# Minibinder mutations against a Corynebacterium methyltransferase

The target is methylated-DNA--[protein]-cysteine S-methyltransferase from Corynebacterium.

Target sequence: MPAVTNASVLSTRFGEITVVTQGNRVVRVVLPGHDAPLAAPSDASERAATHIAQYLSHSRTQWNLDIAVPAGTPFQLAVWRALTAIPFGETRTYGQIAEAIGHPRAARAVGTACALNPVPLLVPCHRVVPAGGGVGNYAGGTAMKAALLGMEREVIAHAS

Starting binder sequence: MKISEKEFEDLHIEFEDAVMQYIEDGSVSKEKVLKLKDRVSEQLSLGGAKPYRNYFEKMLKLFKKHN

All structures and binding outcomes here are computed predictions, and none is measured.

Trial 1. If H12F is tested, it should come out ahead of the running best, which at this point is the starting binder. Position 12, in the binder's first helix, has no stable contact with the target as either histidine or phenylalanine. Elsewhere, binder E16 comes to rest against target T112, and binder K6 loses its hydrogen bond to the backbone of target G102. Any benefit seems indirect, perhaps through how the helix sits. H12F is carried forward.

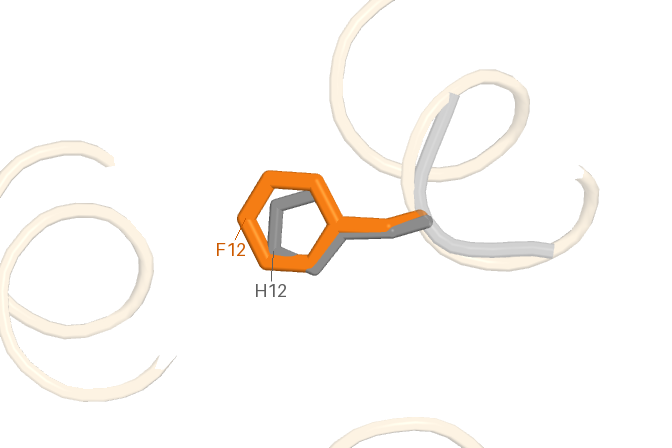
H12F, with the old side chain in gray and the new one in orange; target residues, blue in these close-ups, are too distant to be drawn here. The close-ups each come from a single predicted structure, whose polar contacts are dashed; some don't hold up in repeat predictions, and the text doesn't count them.

Trial 2. The predicted call on E16M/M20Q is that it greatly reduces binding. In the running best, E16 lies against target T112 and M20, a helical turn along, only grazes it. The mutations exchange the polar and nonpolar character of these positions, and the variant cannot be placed reliably on the target. Neither mutation can be blamed individually, and both are dropped.

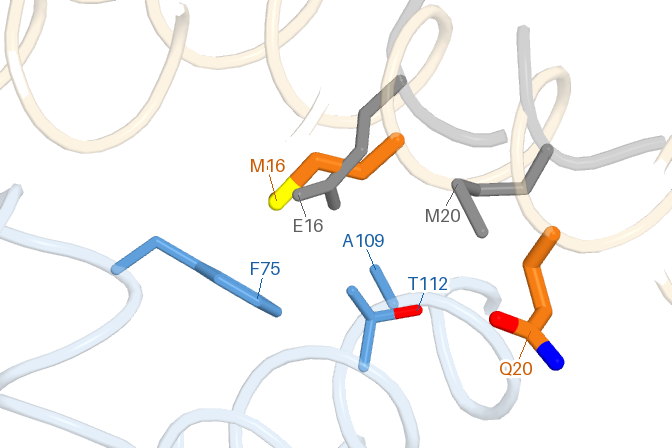
E16M/M20Q beside target F75, A109 and T112.

Trial 3. For the E9Y variant, we'd expect binding to be much weaker than the running best's. Binder E9, in the first helix, touches target F75 and H103 and hydrogen-bonds to H103 and the F75 backbone. With tyrosine, no dependable binding position emerges. A bulky ring probably cannot reproduce the carboxylate's hydrogen bonds in this pose, and E9 stays.

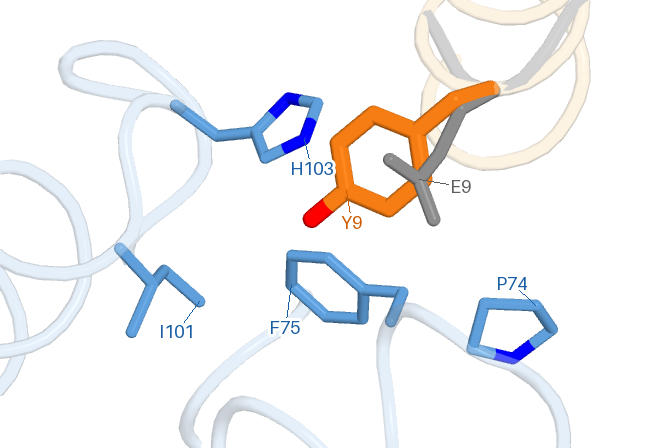
E9Y laid onto the earlier design's pose, near target P74, F75, I101 and H103.

Trial 4. Predicted binding after I13V/E16K is far worse than that of the running best. Binder I13 nestles against target F75, H103 and A106, while E16 meets target T112. The variant's placement is uncertain. Valine may fill the space less well, and lysine brings positive charge toward the helix bearing target R108, but these possible costs cannot be separated. Neither mutation is kept.

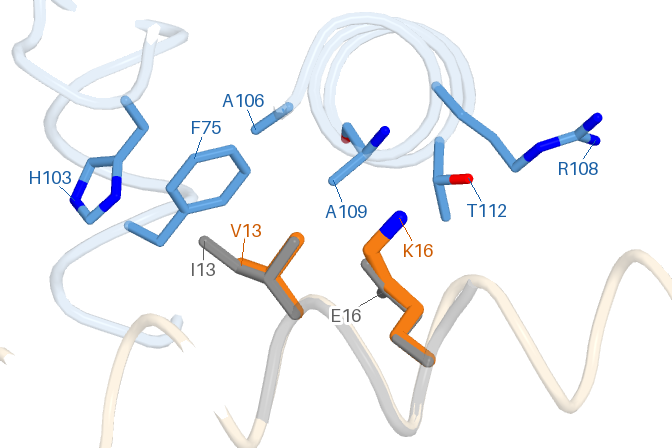
I13V/E16K laid onto the earlier design's pose, with target F75, H103, A106, R108 and T112 nearby.

Trial 5. The model suggests that E9W/D17G leaves affinity for the target much lower than before. The pair removes both the E9 carboxylate that bonds to target F75 and H103 and the D17 side chain that leans on target R108. No trustworthy complex results. Tryptophan may share tyrosine's difficulty at position 9, and glycine tends to loosen a helix, so either could contribute. Both are discarded.

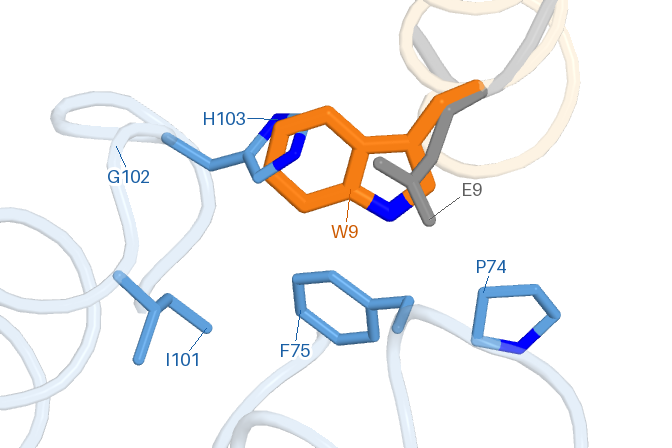
E9W laid onto the earlier design's pose, near target P74, F75, G102 and H103.

Trial 6. The D17S variant is predicted to bind the target far less well. Binder D17 sits against target R108, and with serine the binder has no well-defined position on the target. In this background, the aspartate's greater reach or its negative charge beside the arginine may help hold the first helix in place. D17 is retained.

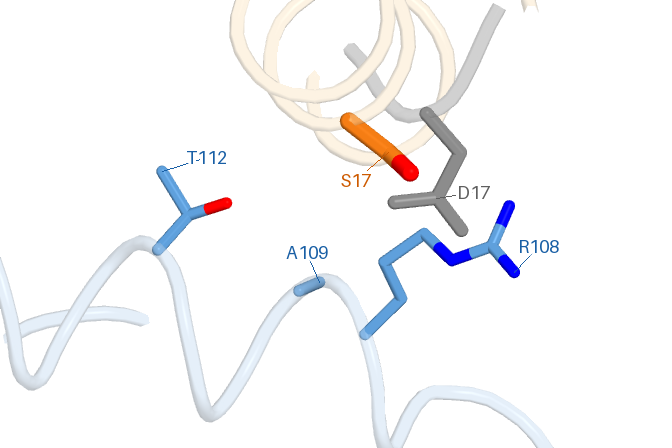
D17S with target R108, A109 and T112.

Trial 7. If Y55Q is tested, it should come out behind the running best. Y55, in the binder's third helix, spans target T73 and L116 with its broad ring. Glutamine offers less nonpolar surface, which may be why the variant cannot be positioned with confidence. The running best still carries only H12F.

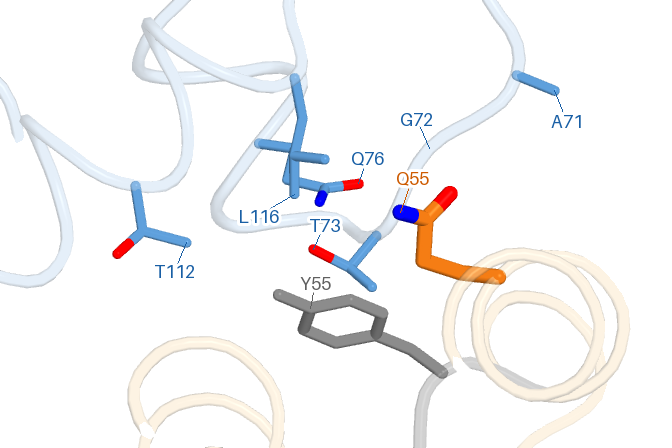
Y55Q among target G72, T73, Q76 and L116.

Trial 8. The predicted call on E16M/Y55Q is that it enhances binding. The binder shifts on the target. Q55 gives up tyrosine's contact with target L116, but lies along target G72, T73 and Q76 and hydrogen-bonds to Q76. M16 only brushes target Q76 and T112. Binder F12 now reaches target T73, and binder D17 touches target A109 and hydrogen-bonds to T112, while binder E9 loses its hydrogen bonds to target F75 and H103. Since Y55Q alone is unfavorable, adding E16M turns the result around, plausibly by permitting a pose that suits glutamine. Both mutations are carried forward.

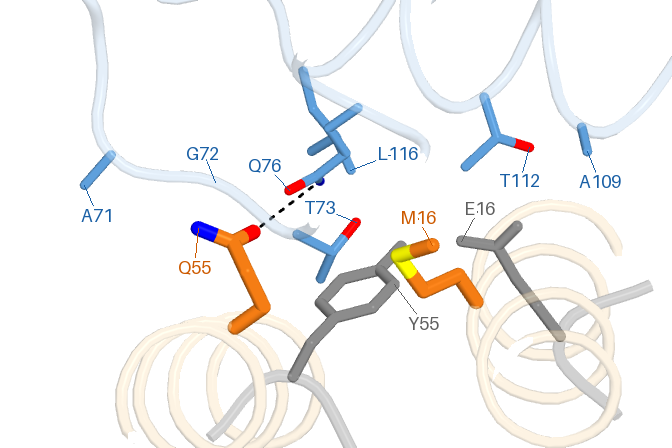
E16M/Y55Q with target G72, T73, Q76, A109, T112 and L116.

Trial 9. For the P51I/M59F variant, we'd expect binding to be much weaker than the running best's. Both sites are in the binder's third helix. P51 skims target G72 and T73, whereas isoleucine presses against target A71 and G72. F59 keeps methionine's contact with target L116 and adds T112. However, binder D17 parts from target A109, and binder Q55 from target G72. The larger side chains may nudge the binder out of its fit, though the contacts don't say which is responsible. Neither is kept.

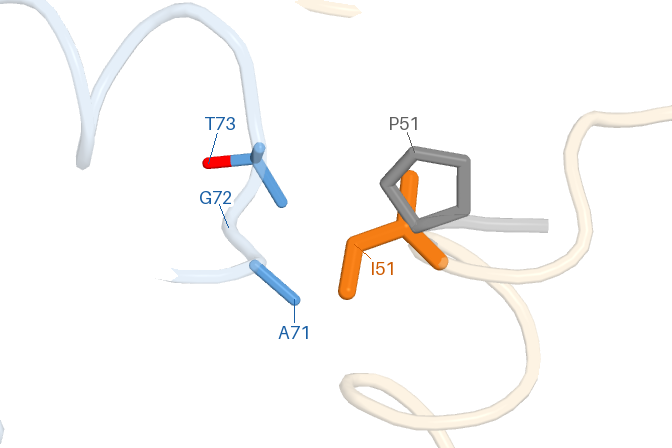
P51I beside target A71, G72 and T73.

Trial 10. Predicted binding after E24D is far worse than that of the running best. Position 24, near the end of the binder's first helix, makes only glancing contact with target N137 as either glutamate or aspartate. The charge is unchanged, and the contacts do not explain so large a drop. E24 stays.

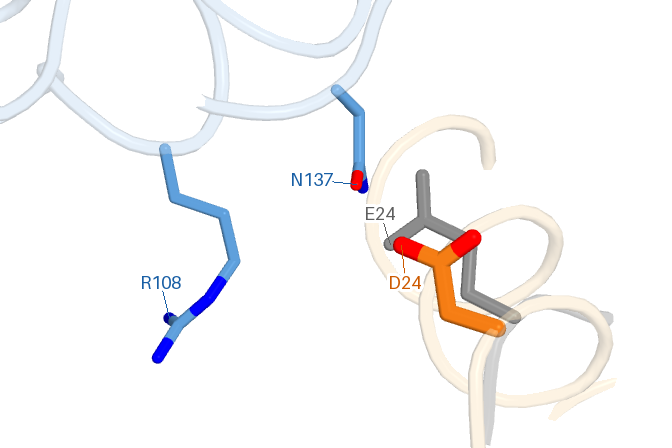
E24D near target R108 and N137.

Trial 11. The model suggests that M20Q/L62Y leaves affinity for the target higher than before. The pose moves again. Where M20 rested on target T112, Q20 hydrogen-bonds to that threonine and lies against target R108. In the third helix, L62 scarcely reached target L116, but Y62 covers target T112, A115 and L116, a largely nonpolar helix surface well suited to a ring. Binder M16 settles against target F75 and A109, and its backbone hydrogen-bonds to T112, while binder D17 loses its own bond to T112. Either mutation could drive the gain, and both are carried forward.

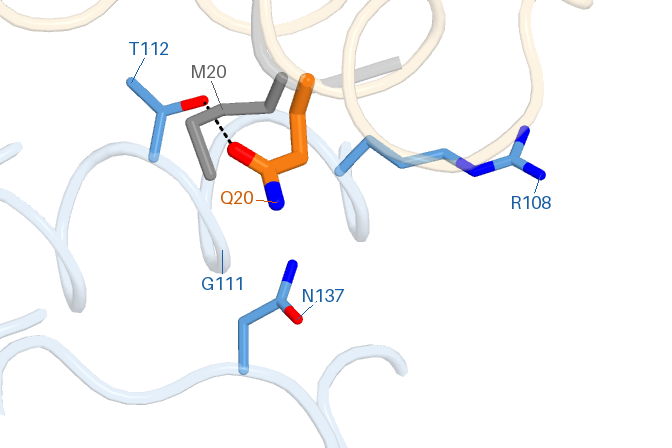
M20Q with the old binder laid onto the new pose, near target R108, G111, T112 and N137.

Trial 12. The Y52L variant is predicted to bind the target far less well. Y52, in the binder's third helix, lies over target T73 and P74, and leucine keeps only T73. Binder Q55 also loses target T73, and binder D17 loses its contact and backbone hydrogen bond with target R108. Aromatic rings fit well against proline, so Y52 probably acts as an anchor whose loss unsettles both contacting helices. Y52 is retained.

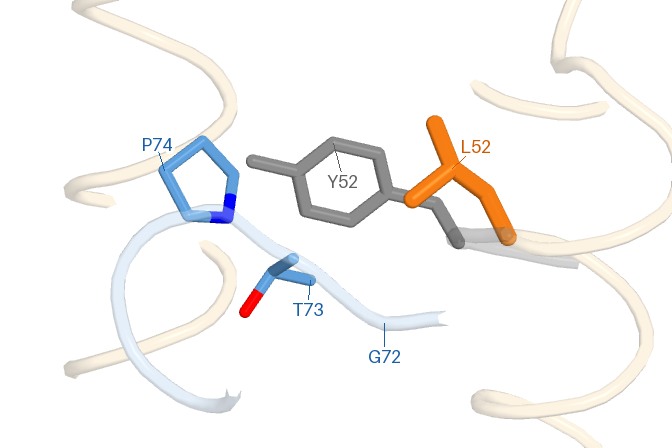
Y52L beside target G72, T73 and P74.

Trial 13. If E9D/Y62D is tested, it should come out far behind the running best. Binder E9 by now only grazes target P74 and F75, whereas Y62 covers target T112, A115 and L116. The variant has no reliable placement. Putting a short, charged side chain on that largely nonpolar patch is the likelier cause, although the two mutations are not tested separately. Both are dropped.

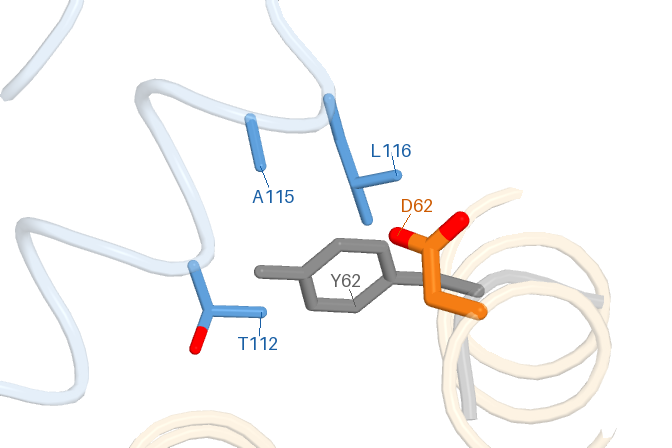
Y62D laid onto the earlier design's pose, with target T112, A115 and L116.

Trial 14. The predicted call on D17E/Q20M is that it sharply reduces binding. Binder D17 touches target R108 and A109 and hydrogen-bonds to their backbone. The longer E17 keeps these interactions and extends to target A106 and the A107 backbone. M20 stays against target R108 but cannot make glutamine's hydrogen bond to T112. Binder I13 gains target H103 and binder P51 gains target G72 and T73, while binder F12 leaves target T73 and binder M16 loses both its contact and its backbone bond with T112. The new contacts apparently fail to make up for the weaker hold on T112. Neither mutation is kept.

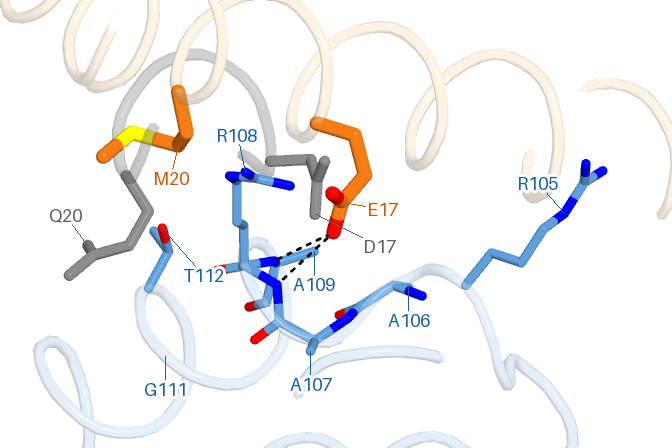
D17E/Q20M with target A106, A107, R108, A109 and T112.

Trial 15. For the I13F/D17W variant, we'd expect binding to be much weaker than the running best's. Binder I13 fits against target F75, and D17 hydrogen-bonds to the backbone of target R108 and A109. With both replaced by large rings, the binder finds no convincing position. Crowding is a plausible cause, as is the loss of a small hydrogen-bond acceptor at position 17. Both mutations are discarded.

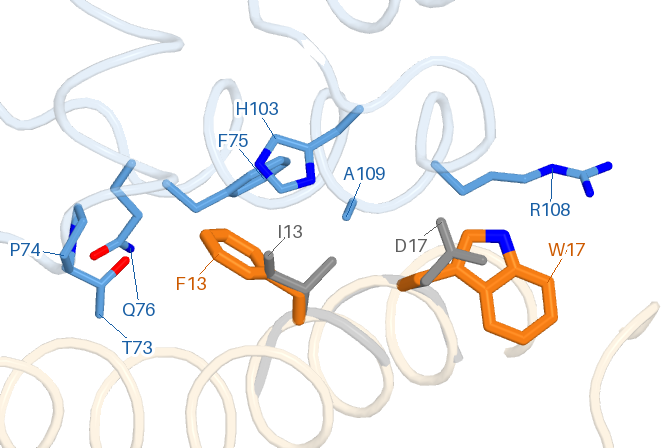
I13F/D17W laid onto the earlier design's pose, near target F75, H103, R108 and A109.

Trial 16. Predicted binding after D17S/E24D is better than that of the running best. S17 keeps a hydrogen bond to the backbone of target A109, while giving up aspartate's other contacts there and at R108. Binder E24 forms a salt bridge with target R108 in this pose, and D24 preserves it while adding a hydrogen bond to target N137. Each mutation was strongly unfavorable alone in an earlier background, so the gain may reflect the shifted pose, the pairing or both. Both are carried forward.

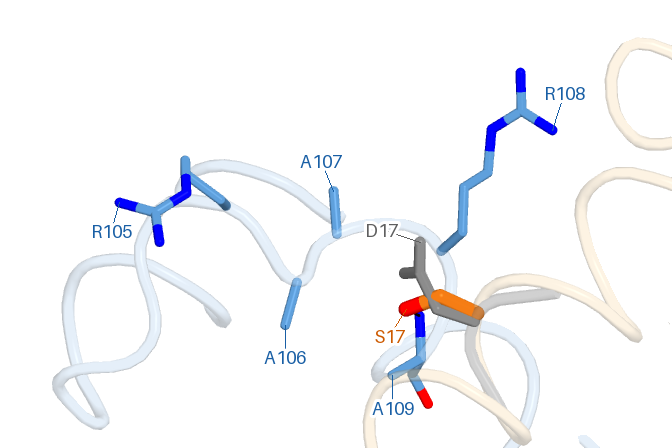
D17S beside target A107, R108 and A109.

Trial 17. The model suggests that M16E leaves affinity for the target lower than before. Binder M16 lies among target F75, A109, T112 and A113. Glutamate keeps A109, T112 and the backbone hydrogen bond to T112, and adds a hydrogen bond to target Q76, but loses F75 and A113. In this pose the mostly nonpolar hollow seems to suit methionine better than a charged group, even one with a bonding partner. M16 stays.

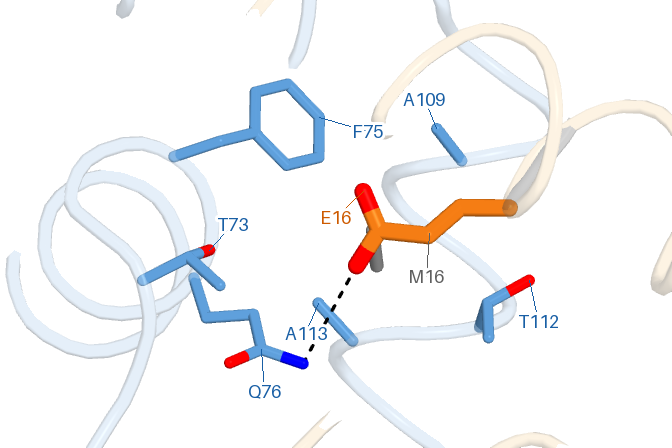
M16E among target F75, Q76, A109, T112 and A113.

The best design overall comes from trial 16 and carries H12F/E16M/D17S/M20Q/E24D/Y55Q/L62Y. It is predicted to bind far better than the starting binder, with a confidently modelled interface.

Final binder sequence: MKISEKEFEDLFIEFMSAVQQYIDDGSVSKEKVLKLKDRVSEQLSLGGAKPYRNQFEKMLKYFKKHN

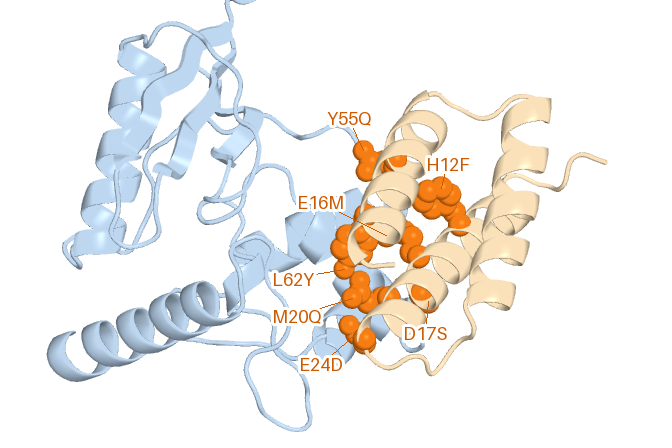
The whole final complex, with the target in pale blue, the binder in pale orange and the side chains that differ from the start as orange spheres.

The predictions favor a binder that covers two neighboring parts of the target, the stretch from G72 to Q76 and the helix from R108 to L116. Nonpolar and aromatic side chains carry much of this interface. Binder I13 and M16 meet target F75, with the flexible methionine also reaching A109, T112 and A113. Binder F12 rests on target T73, and Y52 supplies a ring over T73 and P74. Binder M59 and Y62 cover the target surface around T112 and L116.

Around these, the predictions favor polar groups with specific partners: a small hydrogen-bonding side chain at binder position 17 for the target A109 backbone, and glutamines at 20 and 55 for target T112 and Q76. Acidic binder D24 and D25 form salt bridges with target R108, against which binder Q21 also lies, and D24 bonds to target N137.

In the final pose, the predictions argue against glutamate at binder position 16 and leucine at 52. Rings at 9 fare poorly in the early pose. Added bulk at 13 and 17 or at 51 and 59, aspartate at 62 and a return to methionine at 20 also belong to unfavorable variants, though only in pairs. These preferences depend on context, since several mutations in the best design first appear in variants predicted to bind worse, and extra contacts alone do not ensure a better prediction.